# Fitting a minibinder to a YaeF/YiiX amidase

How do you cover an oily patch of protein while accommodating the polar and charged groups around it? That is the problem at this site on a permuted papain-like amidase (YaeF/YiiX, C92 family) from Eubacteriales, where leucines, valines and aromatic rings sit alongside lysines on a largely helical surface.

The target sequence, possibly one domain of the enzyme: MKKIYIVTTFTGTFLSCLIRNISKTPYAHVSISLNENLRPMYSFGRLNPKTPIFAGFVEENINEGLYAIKTNTMCRVYSLMVTQKQYDKLRENIYNVSINRKQYAYDVKALVYLSVNKPRKKDYKYVCSNFVADMLQKSEINILDKESHQVRPNDFYDLDDLELEYEGLLSKYYEKDRVHNIEEVIKI

The starting 91-residue minibinder: NDDELMQAIFEAIAELAEAYPELRDEAIQKLFLVVNTEAGSDVDPEEFAALSDEDKREVLFELLEKFFERYNVSEENQAEMRRQAEKILSQ

All structures and binding changes here are computed, and none has been confirmed by measurement. Each trial alters the running best, initially the starting design, and is compared with it. Substitutions are always in the binder.

## Trial 1: I9L

Q: Could I9L cost the binder some of its grip?

A: No, the predicted grip stays about the same. In helix 1, leucine keeps isoleucine's contact with target L18 and adds V108, while binder M6 leaves target F14. The changes may offset each other, and I9 stays.

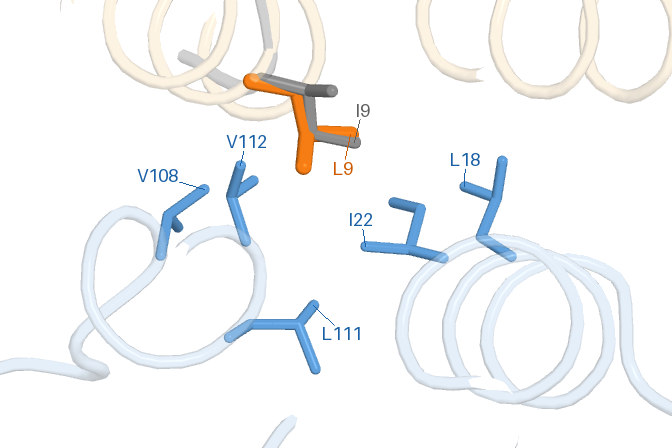
I9L, with the old side chain gray, the new one orange, and target residues including L18 and V108 blue. These views use one predicted model apiece and draw its polar contacts as dashes; the text goes by what most predictions agree on, which may be fewer bonds.

## Trial 2: L5Q

Q: Would you expect L5Q to help the binder engage?

A: No, modelled engagement seems unaffected. This helix 1 leucine rests against target F14, whereas the polar glutamine meets V108. Binder E11 gains a salt bridge to target K109, perhaps compensating for contacts lost elsewhere. L5 stays.

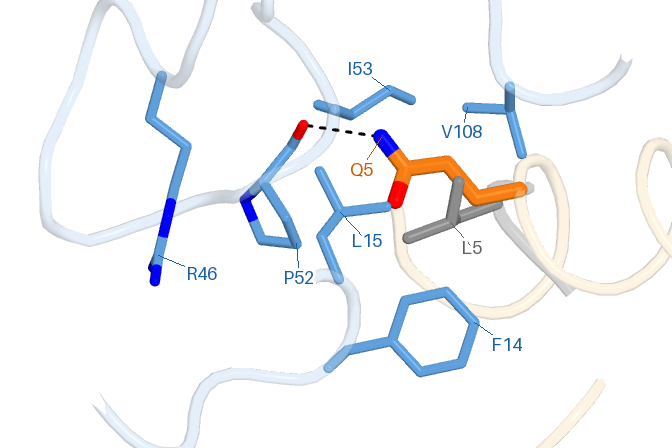
L5Q near target F14, L15 and V108.

## Trial 3: L5Q and I9F

Q: Does pairing L5Q with I9F weaken or strengthen the grip?

A: It weakens the predicted grip. Q5 again meets target V108, while F9 keeps target L18 and adds V112. Since L5Q alone is neutral, suspicion falls on the ring, perhaps too bulky where isoleucine and leucine fit. Neither substitution is kept.

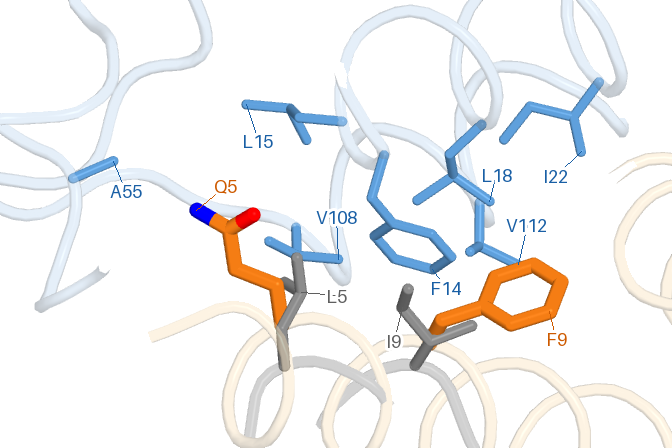
L5Q and I9F near target F14, L18, V108 and V112.

## Trial 4: D2N and E15D

Q: If we make D2N and E15D, do we lose affinity?

A: No, predicted affinity rises. At the start of helix 1, N2 trades a salt bridge with target R46 for contact with F14. The shorter D15 retains the salt bridge to target K109, and its hydrogen bond to Y113 now involves backbone. Either substitution could be responsible, and both enter the running best.

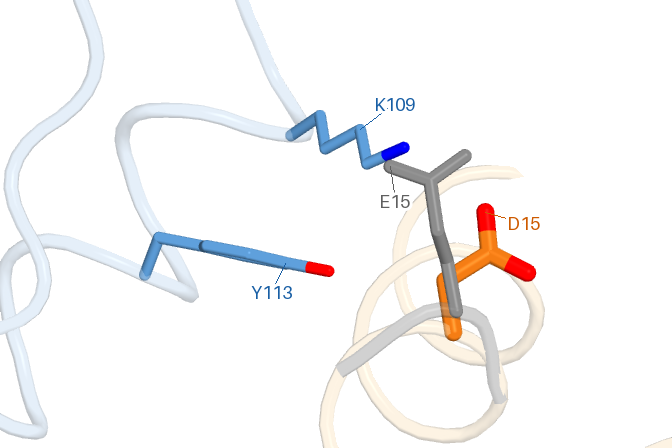
E15D beside target K109 and Y113.

## Trial 5: L16F

Q: Could L16F loosen the binder's hold?

A: Yes, the modelled hold loosens greatly. Both side chains reach from helix 1 to target Y113 and V116, but binder L23 now loses V116. The larger, rigid ring may disturb the neighbouring packing. L16 stays.

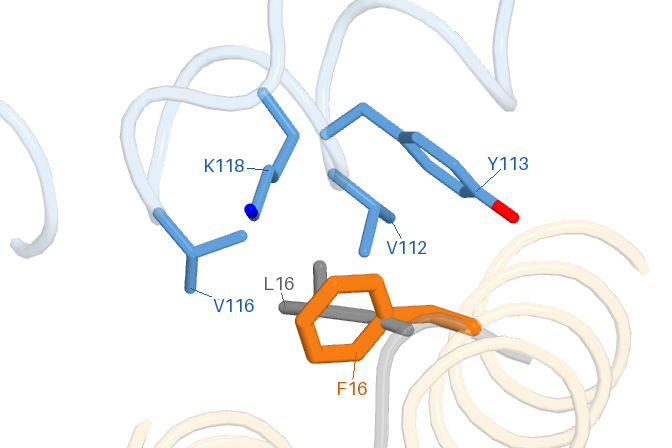
L16F among target V112, Y113, V116 and K118.

## Trial 6: N2V and K30S

Q: Should N2V with K30S help the binder engage?

A: No, the pair is predicted to hinder engagement severely. Beforehand, N2 touches target F14, while K30 in helix 2 lies against target S115 and hydrogen-bonds to the backbone of I22. Serine may be too short for that job, but the variant cannot be placed reliably, so its contacts and the cause remain uncertain. Both are dropped.

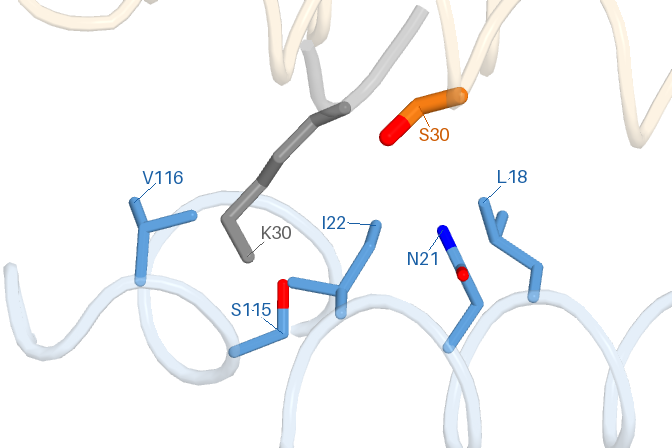
K30S near target I22, S115 and V116.

## Trial 7: M6L and A19E

Q: Do M6L and A19E weaken or strengthen the grip?

A: They strengthen the computed grip. In helix 1, L6 gives up methionine's contact with target F14. A19 only grazes target Y113, whereas the longer glutamate hydrogen-bonds to it. That bond is a plausible contributor, though neither substitution is tested alone. Both carry forward.

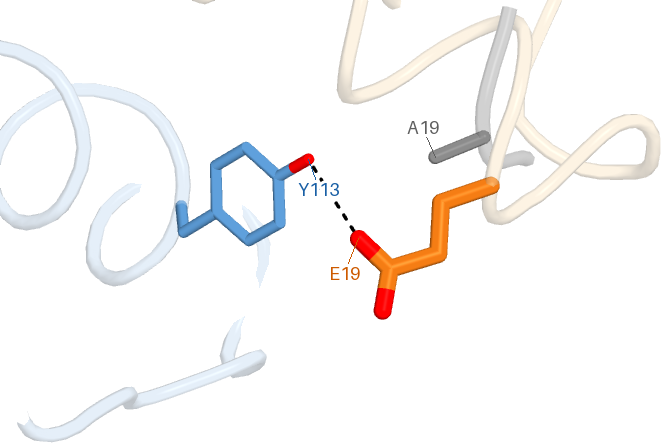
A19E beside target Y113.

## Trial 8: E38A

Q: If we make E38A, does affinity fall?

A: No, we gain predicted affinity. Alanine keeps this helix 2 position against target F14. Binder N2 and L6 now touch F14 too, and L5 reaches target L15, although binder I9 loses target L18. Removing a charge beside the ring may let the helices settle around it. E38A joins the running best.

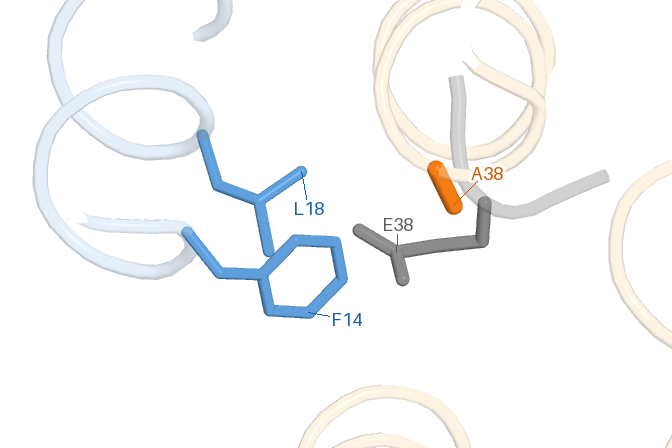
E38A beside target F14 and L18.

## Trial 9: A8E

Q: Could A8E cost the binder some grip?

A: No, the computed grip is much as before. Glutamate keeps this helix 1 position against target V108 and adds a salt bridge to R46, while binder L5 loses target I53. The bridge may barely repay the cost of drawing charges out of water. A8 stays.

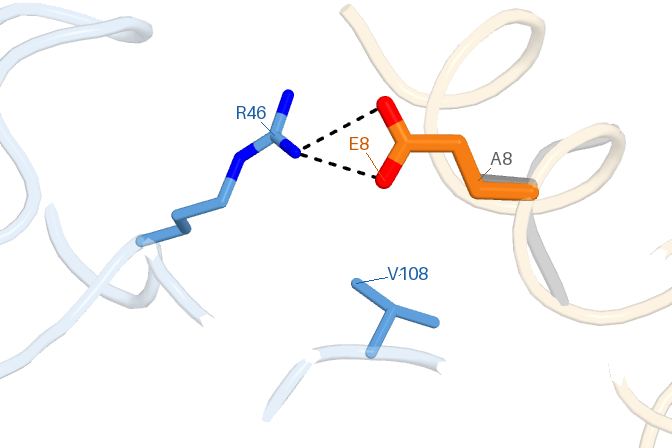
A8E beside target R46 and V108.

## Trial 10: T37L and V43I

Q: Would you expect T37L and V43I to aid engagement?

A: No, predicted engagement hardly moves. In helix 2, L37 keeps target C17 and L18 but exchanges threonine's hydrogen bond to N21 for contact with F14, possibly an even trade. Binder loop position 43 has no lasting contact with the target either way. Neither is kept.

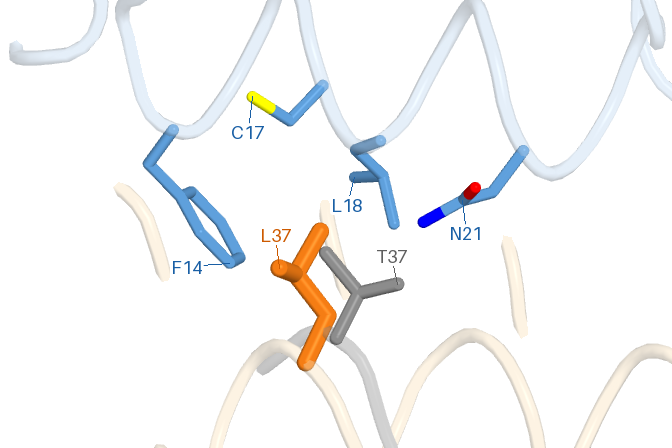
T37L among target F14, C17, L18 and N21.

## Trial 11: A8E and T37L

Q: Does combining A8E and T37L weaken or strengthen the hold?

A: Neither, the modelled hold is essentially unchanged. E8 touches target V108, this time without the salt bridge, and L37 again swaps target N21 for F14. Binder I9 regains target L18 to no evident benefit. The running best stands.

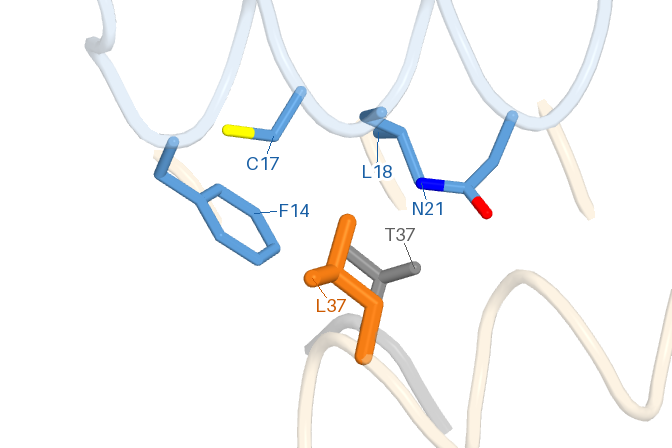
T37L with target F14, C17, L18 and N21.

## Trial 12: A8E and E69A

Q: If we make A8E and E69A, do we lose affinity?

A: No, predicted affinity is about level. E8 meets target V108 as alanine does, and binder L5 loses target I53. Position 69 in helix 4 makes no persistent target contact before or after, so its charge may matter little. Neither is adopted.

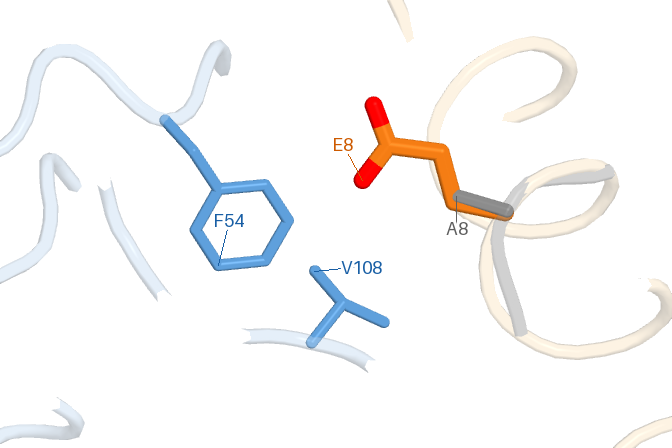
A8E near target F54 and V108.

## Trial 13: A12T and K30Q

Q: Could A12T with K30Q cost the binder some grip?

A: Yes, the predicted grip loosens sharply. In helix 1, T12 adds target Y113 to alanine's contacts with K109 and V112. Q30 loses target I22, hydrogen-bonding instead to S115 and the backbone of V112. Binder D15 also loses its bonds to target K109 and Y113. Branched threonine may crowd helix 1, or glutamine may shift helix 2. Both are dropped.

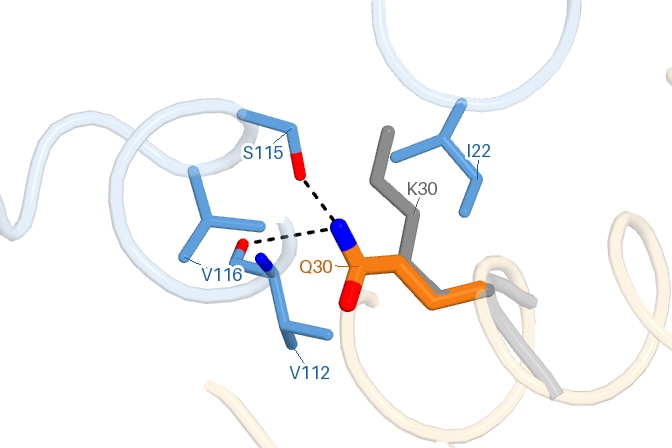
K30Q among target I22, V112, S115 and V116.

## Trial 14: T37L

Q: Would T37L alone help the binder engage?

A: No, computed engagement seems unaffected. Leucine again gains target F14 and forfeits the hydrogen bond to N21. Binder I9 recovers target L18, but binder L5 loses target F14 and I53, suggesting that packing is merely redistributed. T37 stays.

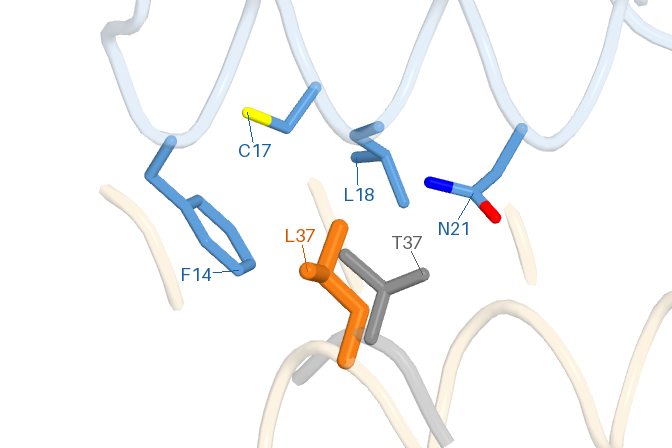
T37L beside target F14, C17, L18 and N21.

## Trial 15: Y20D and V34L

Q: Do Y20D and V34L weaken or strengthen the grip?

A: They weaken the predicted grip. In the binder's loop, D20 forms a salt bridge with target K118 but lacks tyrosine's contact with Y113. In helix 2, L34 keeps target L18 and loses I22. Binder N2 and L5 also leave target F14, and binder D15 loses its hydrogen bond to target Y113. The new bridge apparently cannot cover these losses, and neither substitution is kept.

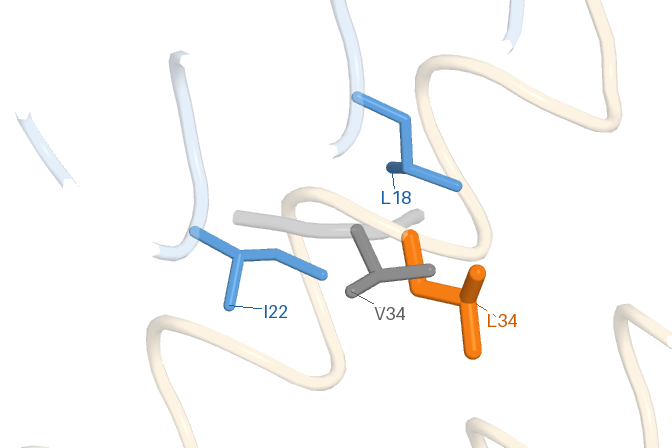
V34L beside target L18 and I22.

## Trial 16: K30L and V34L

Q: If we make K30L and V34L, do we lose affinity?

A: No, modelled affinity is roughly preserved. L30 cannot form lysine's hydrogen bond but still lies against target I22 and V116, while L34 again keeps only target L18. Nonpolar contact at position 30 may therefore be enough. Tolerance of V34L here also points to Y20D as the previous trial's problem, without proving it. The running best stands.

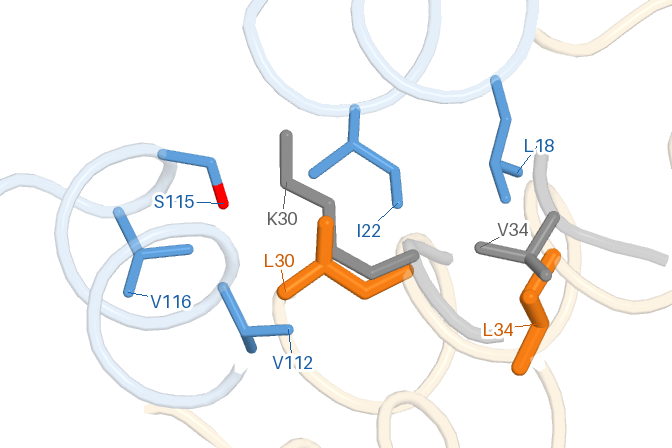
K30L and V34L near target L18, I22 and V116.

## The resulting design

The overall best comes from trial 8 and carries D2N, M6L, E15D, A19E and E38A. It is predicted to bind far better than the start.

Its sequence: NNDELLQAIFEAIADLAEEYPELRDEAIQKLFLVVNTAAGSDVDPEEFAALSDEDKREVLFELLEKFFERYNVSEENQAEMRRQAEKILSQ

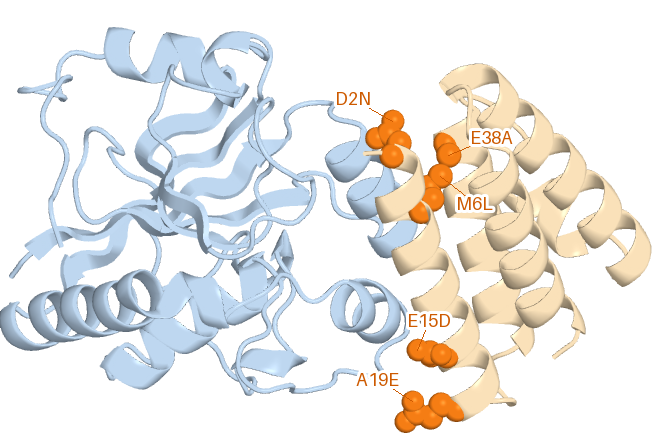
The final complex, with the target pale blue, the binder pale orange and the substituted side chains as orange spheres.

## What this target wants

The predictions favor uncharged company for target F14, supplied by binder N2, L5, L6 and A38. Alanine in place of glutamate at 38 is the only gain traced to a single substitution. Nearby, binder V34 and T37 cover target L18, and position 37 accepts either threonine or leucine.

Along the target's K109 to K118 stretch, the favored design combines compact nonpolar side chains (binder A12, I13 and L16) with acidic partners: D15 for target K109 and E19 for target Y113. Binder Y20 adds aromatic contact. Position 30 appears to need a side chain that spans target I22 and V116, as lysine and leucine do.

The predictions argue against phenylalanine at binder position 16 and probably at 9. Serine or glutamine at 30, valine at 2, threonine at 12 and aspartate at 20 also warrant caution, though each is tested only in a pair. An extra salt bridge or nonpolar contact does not by itself ensure stronger predicted binding, so check what the neighbouring residues give up.